# Mutating an antibody Fv against a Methylomonas prophage CP4-57 regulatory protein

The target, the prophage CP4-57 regulatory protein from Methylomonas: MAKNIIMLLRFAAASEATGRPRTSFYRAIKAGLLPPPIKIGEASAWPSNEIEIINKAFIAGKSELEIKQLVSDLVAARAHAA

The starting Fv: VH: QVQLQQSRAELARPGASVKMSCKASGYTFTYYTMQWVKQRPGQALEWIGYIFPELDAAKNNQKFKDKATLTADKSSSTAYMQLSSLTSDDSAVYYCARRDNGQYYWGQGTTLTVSS VL: DIVLTQSPAILSVTPGDSVSLSCRASQSVSEFLHWYQQRSHESPRLLITYISVLASGIPSRFSGNGSGTDFTLNINSVETEDFGMYFCQQSLGMLGTFGGGTKLEIK

The predicted pose of the binder on its target:
Amino acid sequence: MAKNIIMLLRFAAASEATGRPRTSFYRAIKAGLLPPPIKIGEASAWPSNEIEIINKAFIAGKSELEIKQLVSDLVAARAHAA
Amino acid sequence: QVQLQQSRAELARPGASVKMSCKASGYTFTYYTMQWVKQRPGQALEWIGYIFPELDAAKNNQKFKDKATLTADKSSSTAYMQLSSLTSDDSAVYYCARRDNGQYYWGQGTTLTVSS
Amino acid sequence: DIVLTQSPAILSVTPGDSVSLSCRASQSVSEFLHWYQQRSHESPRLLITYISVLASGIPSRFSGNGSGTDFTLNINSVETEDFGMYFCQQSLGMLGTFGGGTKLEIK
């Protein structure tokens, strides 16, 4: 894992971090290429470590199927966050 | 090259305990869960559980919660499984496997024989 | 918990036959379905990942298809080295889930 502090990114920051404008960003979530947000009260946020891991997978040229599996694993791992 | 080297075959008596090892090489040990699977001769694969070495966190199949204890040693890149209170039903081949991209990459297996 | 049911349990064939092995999931596993071959006295080996993607070094006589809950492994023109056990595995979630296996044996 990276040594960076895990940040909970609101949409604007998450959109910038992924290089995806709003339409593409939410389409990617629907396609399973980005994780759904967590909720902080009524607000949606995306954990920065998850975005970083997914970005690295895209940079490495992973297939869409591999990225969907990765996203599924990252979401499942939220249940084990201490 | 990714390799999982499992410890040698074990012969044990009923009521004893054994501890098996799975030494990983060729990848970053702490980045992946290590899975453990039981297979009795001619039978299906039974999932025992996994250890995530980075967090020293284990998850067991409920069926094996009182039978198997999963640990890891990060400094030696080795996962361990201890089986307790052995019976003849524990005679099987035990595999470790690295889970990567949802897929399992298997060790060669360790045969355990429990006999009186 | 997701249950994978494989059928048939045993499939007896002559080399050269083409066969299909079934794996059914109790609920959708999306694309996260994989197939393994296990020859006698060997550890399992990955054949197909994500329903239909052939693993490295696997002959093209193996193929996979299906969606959601119903999946098929196809072996076109069975060869003598193909006899053994075949398992499906799903990877939706972190728990290990395997089918009961299909034994492919010589008739």
């Amino acid at each position: 894992m990276a040594k960076n502090i895990i940040m909970l990114l609101r949409f604007a920051a998450a959109s910038e971090a992924t290089g995806r404008p709003r339409t593409s960003f939410y389409r990617a979530i629907k396609a399973g290429l980005l994780p759904p947000p967590i909720k902080i009260g009524e607000a949606s946020a995306w954990p920065s470590n998850e975005i970083e891991i997914i970005n690295k997978a895209f940079i490495a040229g992973k297939s869409e199927l591999e990225i969907k599996q990765l996203v599924s694993d990252l979401v499942a791992a939220r249940a084990h966050a201490a | 090259q990714v390799q999982l080297q499992q410890s040698r075959a074990e012969l044990a008596r009923p009521g004893a305990s054994v501890k098996m090892s799975c030494k990983a090489s060729g990848y970053t040990f702490t980045y992946y869960t290590m899975q453990w699977v039981k297979q009795r001769p001619g039978q299906a694969l039974e999932w025992i559980g996994y250890i995530f070495p980075e967090l020293d966190a284990a998850k067991n199949n409920q069926k094996f919660k009182d039978k198997a204890t999963l640990t890891a040693d990060k400094s030696s890149s080795t996962a361990y499984m201890q089986l307790s209170s052995l019976t003849s039903d524990d005679s099987a081949v035990y595999y470790c496997a690295r889970r990567d991209n949802g897929q399992y990459y298997w060790g060669q297996g360790t045969t355990l024989t429990v006999s009186s | 918990d997701i249950v994978l049911t494989q059928s048939p349990a045993i499939l007896s064939v002559t080399p050269g036959d083409s066969v299909s092995l079934s794996c059914r999931a109790s609920q959708s596993v999306s694309e996260f379905l994989h197939w393994y071959q296990q020859r006698s006295h060997e550890s399992p080996r990955l054949l197909i990942t994500y329903i239909s993607v052939l693993a490295s070094g696997i002959p093209s006589r193996f193929s996979g298809n299906g969606s959601g809950t119903d999946f098929t492994l196809n072996i076109n023109s069975v060869e003598t080295e193909d006899f053994g056990m075949y398992f499906c595995q799903q990877s939706l979630g972190m728990l290990g889930t395997f089918g009961g296996g299909t034994k492919l044996e010589i008739k």

HC and LC mark the binder's heavy and light chains, each numbered sequentially. The starting site is a helical stretch of the target from L65 to D73. LC Y50 and LC F32 lie against it, and LC S91 hydrogen bonds to target Q69. Salt bridges join LC E31 to target K68 and HC R99 to target D73.

All structures and outcomes here are computed predictions, untested by experiment. Each round is compared with the parent sequence, meaning the best design so far.

## Round 1: HC T28S and LC M94A

The predicted verdict on HC T28S with LC M94A is a badly impaired binder. HC T28 has no stable target contact, while LC M94 rests against target D73. Alanine removes most of that side chain, but the variant cannot be placed reliably and neither mutation is tested alone.

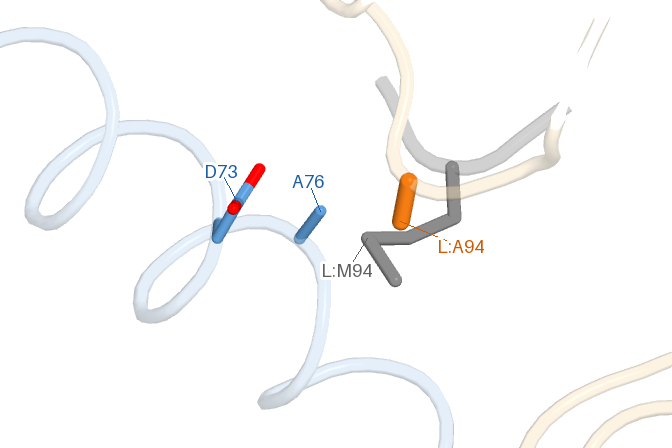
LC M94A near target D73 and A76, with the old side chain gray, the new one orange and the target's residues blue. Only one of the repeated predictions is pictured each time, with dashes for its possible hydrogen bonds; a bond that most other predictions lack is treated as absent in the text.

## Round 2: LC F32Y and LC Y50K

For the binder carrying LC F32Y and LC Y50K, predicted association is heavily disfavored. In the parent sequence, LC F32 covers target K68, Q69 and S72, and LC Y50 covers target L65, E66 and Q69. No dependable pose remains. Lysine might pair with target E66, but it lacks a ring's flat surface, and the added hydroxyl at LC 32 could also contribute.

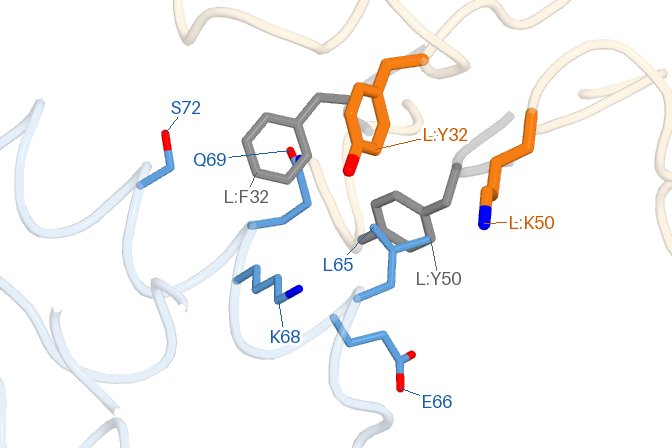
LC F32Y and LC Y50K beside target L65, E66, K68, Q69 and S72.

## Round 3: HC G102N and LC M94A

Following HC G102N and LC M94A, the Fv is predicted to bind far more weakly, with no clear placement. HC G102 only grazes target Q69, yet adding a side chain could crowd that spot or strain the loop. Lost packing between LC M94 and target D73 is another possible cause.

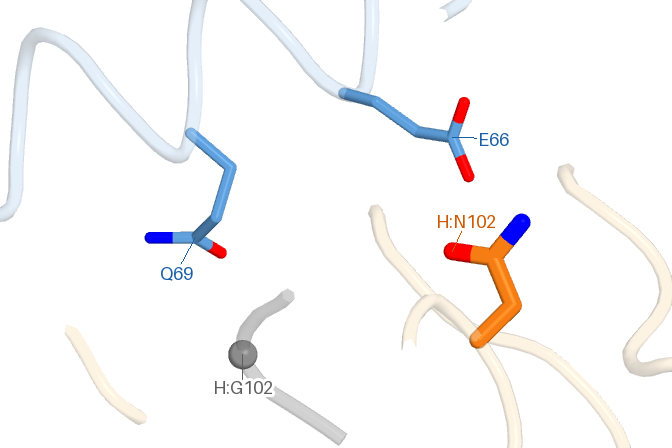
HC G102N overlaid on the parent pose, near target E66 and Q69.

## Round 4: LC Y50S

LC Y50S alone yields a severely impaired binder in the prediction. With the ring over target L65, E66 and Q69 gone, the pose becomes uncertain. Serine keeps a hydroxyl, so tyrosine's broad surface and reach are probably what matter.

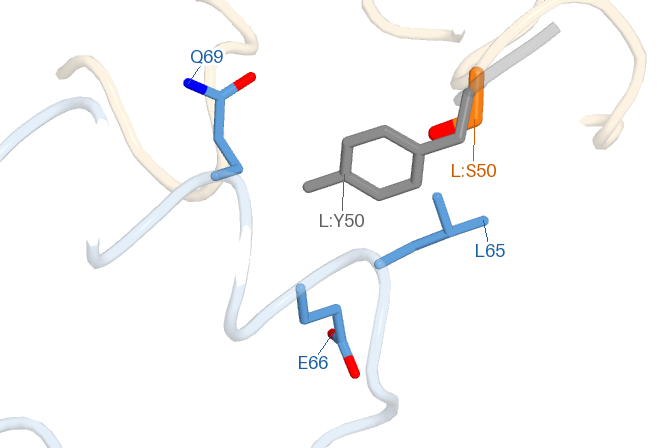
LC Y50S beside target L65, E66 and Q69.

## Round 5: LC F32N

With LC F32N, computed association is strongly disfavored relative to the parent sequence, and no reliable pose emerges. Target K68 and Q69 have polar tips but hydrocarbon stems that a phenyl ring can lie against. A small, polar asparagine probably cannot replace that packing.

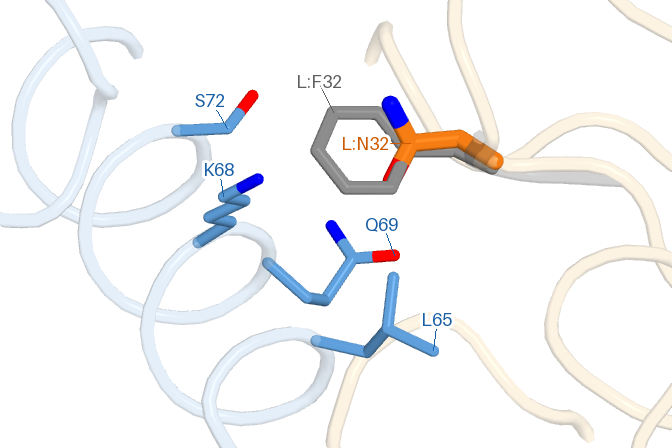
LC F32N overlaid on the parent pose, with target L65, K68, Q69 and S72.

## Round 6: LC F32R and LC S91I

After LC F32R and LC S91I, expected binding is much weaker and the placement is unresolved. Arginine replaces the ring with a positive charge near target K68, while isoleucine removes the hydroxyl that bonds to target Q69. Either could be costly.

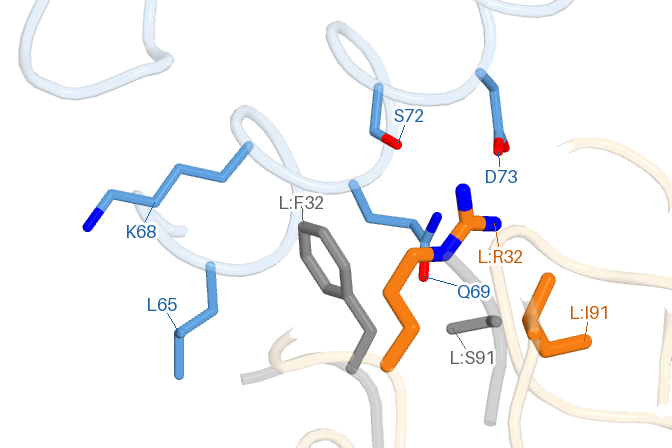
LC F32R and LC S91I overlaid on the parent pose, around target K68, Q69, S72 and D73.

## Round 7: LC S91Y and LC M94R

For LC S91Y with LC M94R, the computed verdict is a greatly impaired binder. Arginine could in principle turn methionine's contact with target D73 into a salt bridge, but there is no trustworthy pose to support that. Tyrosine may be too large for the space where serine meets target Q69.

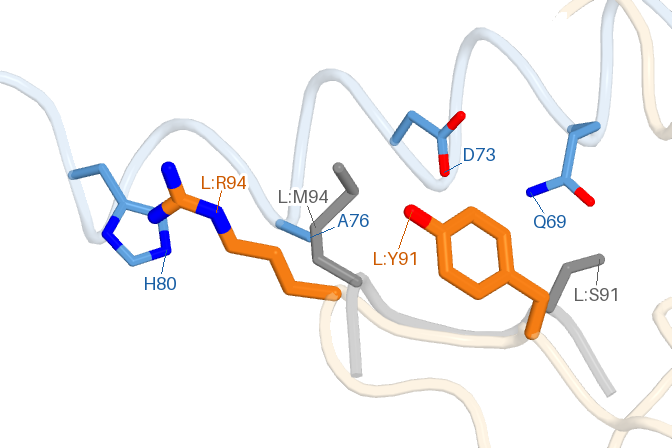
LC S91Y and LC M94R overlaid on the parent pose, with target Q69, D73, A76 and H80.

## Round 8: HC Y31D

For the binder carrying HC Y31D, modelled association is far less favorable. HC Y31 makes no consistent target contact in the parent sequence and the variant has no settled pose, so the contacts do not explain this result.

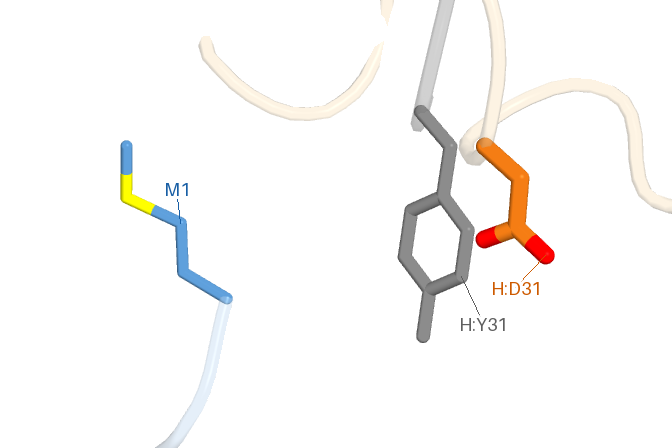
HC Y31D overlaid on the parent pose, with target M1.

## Round 9: LC Y50R and LC S91L

Following LC Y50R and LC S91L, predicted binding falls sharply, leaving no convincing pose. The pair removes both the ring over target L65, E66 and Q69 and the hydroxyl directed at Q69. An opposite charge near target E66 apparently does not compensate. The starting design remains the parent sequence.

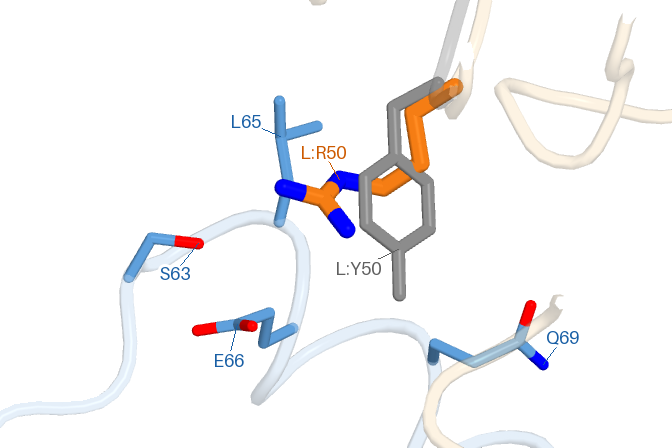
LC Y50R overlaid on the parent pose, near target S63, L65, E66 and Q69.

## Round 10: HC Y32T

The predicted verdict on HC Y32T is an improved binder. Neither side chain steadily touches the target, but neighboring HC Y31 now settles against target I53, L74 and A77, while LC M94 leaves target D73. The smaller threonine may let the loop present HC Y31 to this hydrophobic patch. HC Y32T is carried forward.

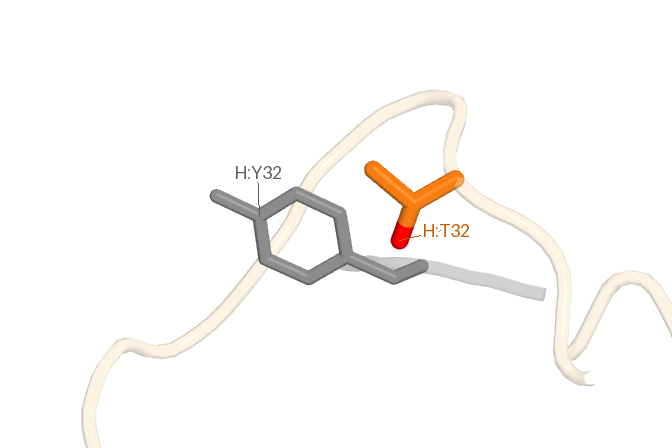
HC Y32T, with no target residue close enough to be drawn.

## Round 11: HC R99Q and LC L92Q

With HC R99Q and LC L92Q, predicted association is disfavored relative to the new parent sequence. The HC R99 salt bridge to target D73 and the faint LC L92 contact with target S72 both disappear, although LC F32 picks up S72. Losing the charge pair is a plausible cause, but it is not isolated.

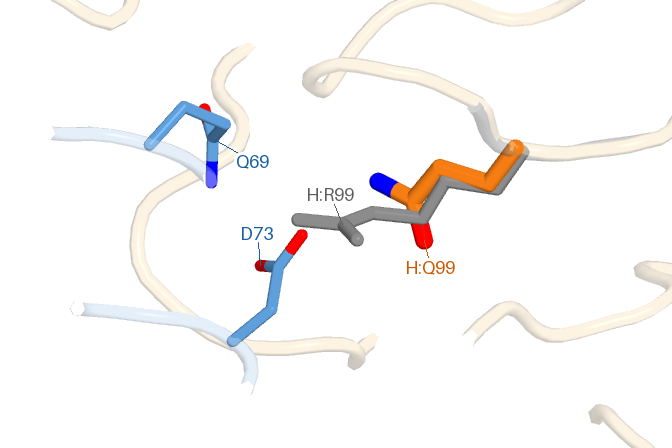
HC R99Q near target Q69 and D73.

## Round 12: HC N101S and LC F32Y

After HC N101S and LC F32Y, the Fv is expected to bind about as strongly as before. HC 101 still meets target E66, and the LC 32 ring keeps target Q69 but loses K68. As the pose shifts, HC Y31 trades target L74 and A77 for K56 and a hydrogen bond to E52. HC F52 gains target I53, and LC Y50 loses target Q69. These changes seem to cancel, and neither mutation is kept.

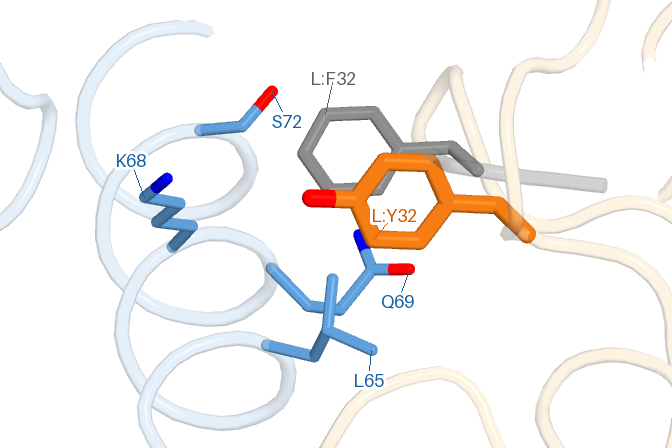
LC F32Y beside target L65, K68, Q69 and S72.

## Round 13: HC D100H

HC D100H comes out as an impaired binder in the prediction. Aspartate has no stable contact here, and histidine only brushes target K62. LC M94 regains target D73, while HC Y31 loses target A77. A negative charge may suit the nearby lysine better than a mostly neutral ring.

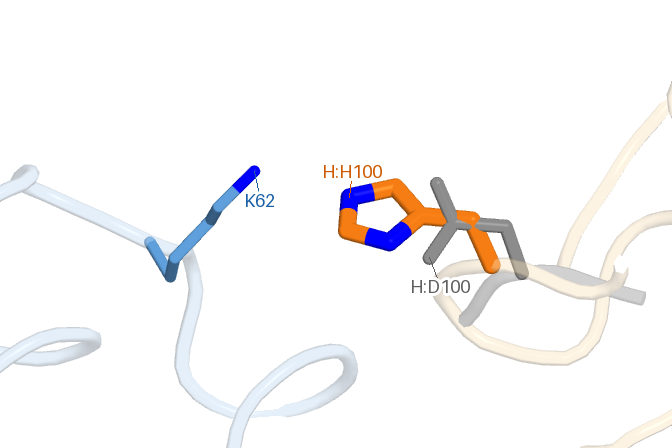
HC D100H near target K62.

## Round 14: HC F52K

For the binder carrying HC F52K, computed association is heavily disfavored and the pose is uncertain. HC F52 makes only glancing contact with target A77, too little to explain so large a drop. Lysine may be poorly accommodated beside that nonpolar surface, or the ring may support its own loop.

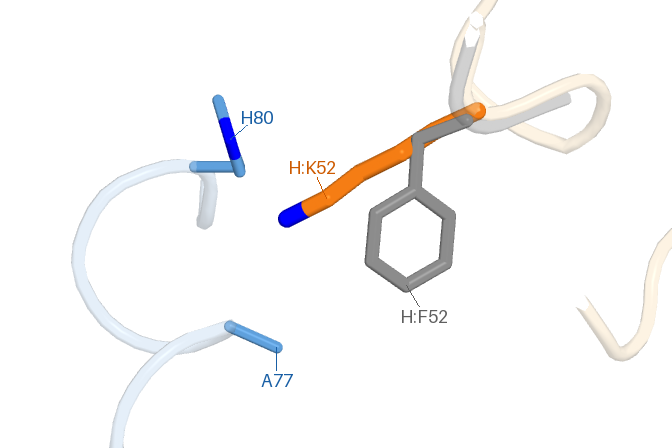
HC F52K overlaid on the parent pose, near target A77 and H80.

## Round 15: LC F32N

Following LC F32N, now on the HC Y32T background, predicted binding is again much weaker. Where phenylalanine covers target K68 and Q69, asparagine scarcely reaches Q69. The Fv shifts: LC E31 loses target L65, and HC Y31 leaves target L74 and A77 for K56. New contacts from HC F52 to target L74 and HC L55 to target N49 apparently cannot make up for the ring.

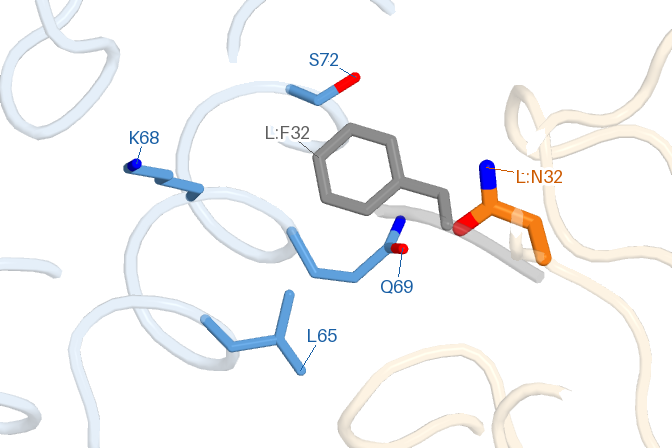
LC F32N beside target L65, K68, Q69 and S72.

## Round 16: HC Y104A and LC M94A

For HC Y104A with LC M94A, the computed verdict is an improved binder, and both mutations are carried forward. HC 104 has no lasting target contact before or after. LC M94 lies against target A76 and A77, whereas alanine sits against target D73 and forms a backbone hydrogen bond with it.

The pose shifts too. HC F29 and HC Y31 gain target K56, while HC Y31 releases target L74 and A77 and HC Y50 loses a hydrogen bond to target H80. Less bulk may let the Fv reseat. LC M94A also appears in the losing pairs of rounds 1 and 3, so it cannot be credited alone.

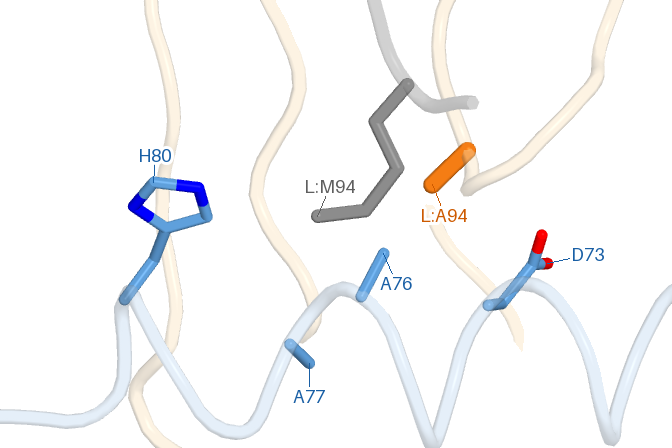
LC M94A near target D73, A76, A77 and H80.

## Round 17: HC G102I and LC G93S

With HC G102I and LC G93S, modelled association is strongly disfavored, and the Fv has no reliable placement. HC G102 skims target E66, and LC G93 makes a backbone hydrogen bond to target S72. Glycine permits close approach and unusual backbone angles, which either loop might need.

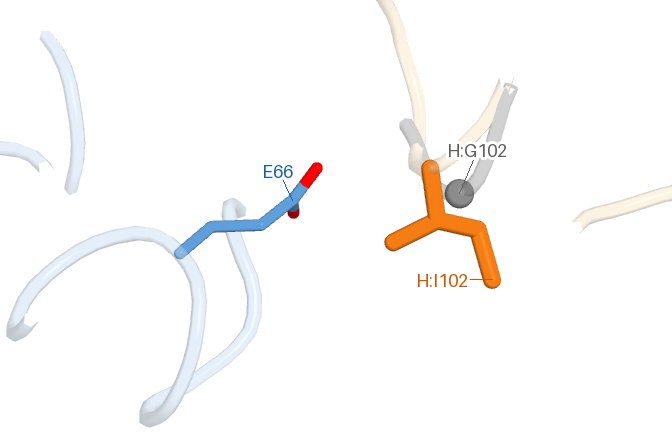
HC G102I overlaid on the parent pose, near target E66.

## Round 18: HC Y31Q

Following HC Y31Q, the Fv is predicted to bind more weakly. Tyrosine lies against target I53 and K56 and hydrogen bonds to K56, whereas glutamine keeps only the K56 packing. HC F29 also loses target K56, A57 and K62, although HC L55 gains target I53. The ring probably helps hold the whole loop against this helix.

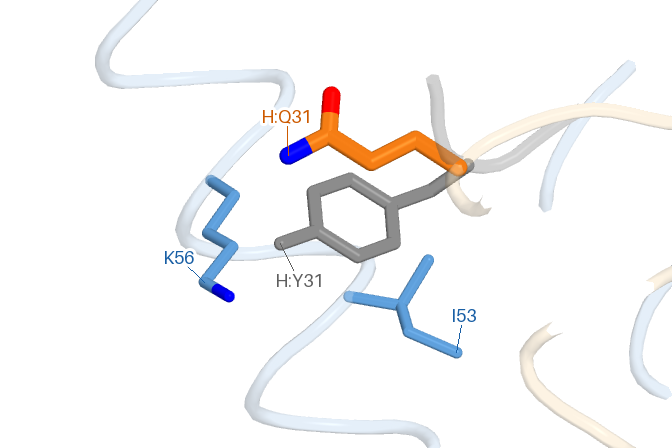
HC Y31Q beside target I53 and K56.

## The final design

The best design comes from round 16. It carries HC Y32T, HC Y104A and LC M94A, and is predicted to be far better than the start, with a confidently modelled interface.

Its sequence: VH: QVQLQQSRAELARPGASVKMSCKASGYTFTYTTMQWVKQRPGQALEWIGYIFPELDAAKNNQKFKDKATLTADKSSSTAYMQLSSLTSDDSAVYYCARRDNGQAYWGQGTTLTVSS VL: DIVLTQSPAILSVTPGDSVSLSCRASQSVSEFLHWYQQRSHESPRLLITYISVLASGIPSRFSGNGSGTDFTLNINSVETEDFGMYFCQQSLGALGTFGGGTKLEIK

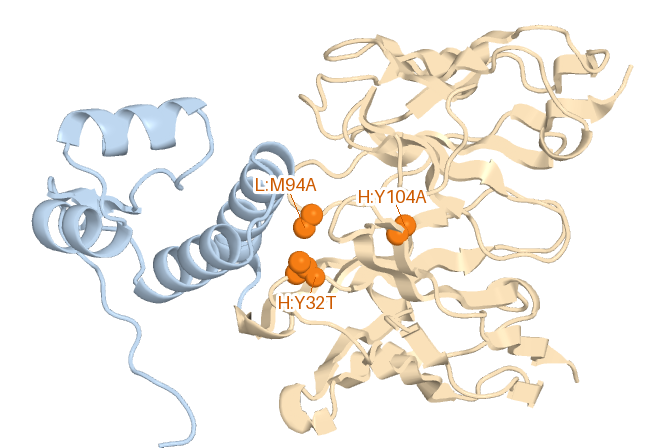
The final complex, with the target pale blue, the binder pale orange and the side chains that differ from the start as orange spheres.

## What this target wants from a binder

The predictions favor aromatic rings at LC 32 and LC 50 over the target helix from L65 to S72, with acidic LC E31 beside target K68. Small residues at LC S91, G93 and A94 supply hydrogen bonds to target Q69, S72 and D73, though these positions are only tested in pairs.

On the heavy chain, they favor tyrosine at HC 31 against target I53 and K56, and phenylalanine at HC 52 against target D73 and L74. Aspartate is preferred at HC 100, where it ends up salt bridged to target K62 despite the nearby target E66. HC F29 and HC L55 add nonpolar packing, and HC D56, A57 and K59 reach target H80 to A82, all untested by mutation.

The predictions argue against replacing the interface rings with small or charged residues. With less certainty, they disfavor enlarging LC S91, LC G93 or HC G102, or neutralizing HC R99. Both predicted gains come from trimming bulky side chains while keeping the contact rings, so positions that never steadily touch the target deserve attention too.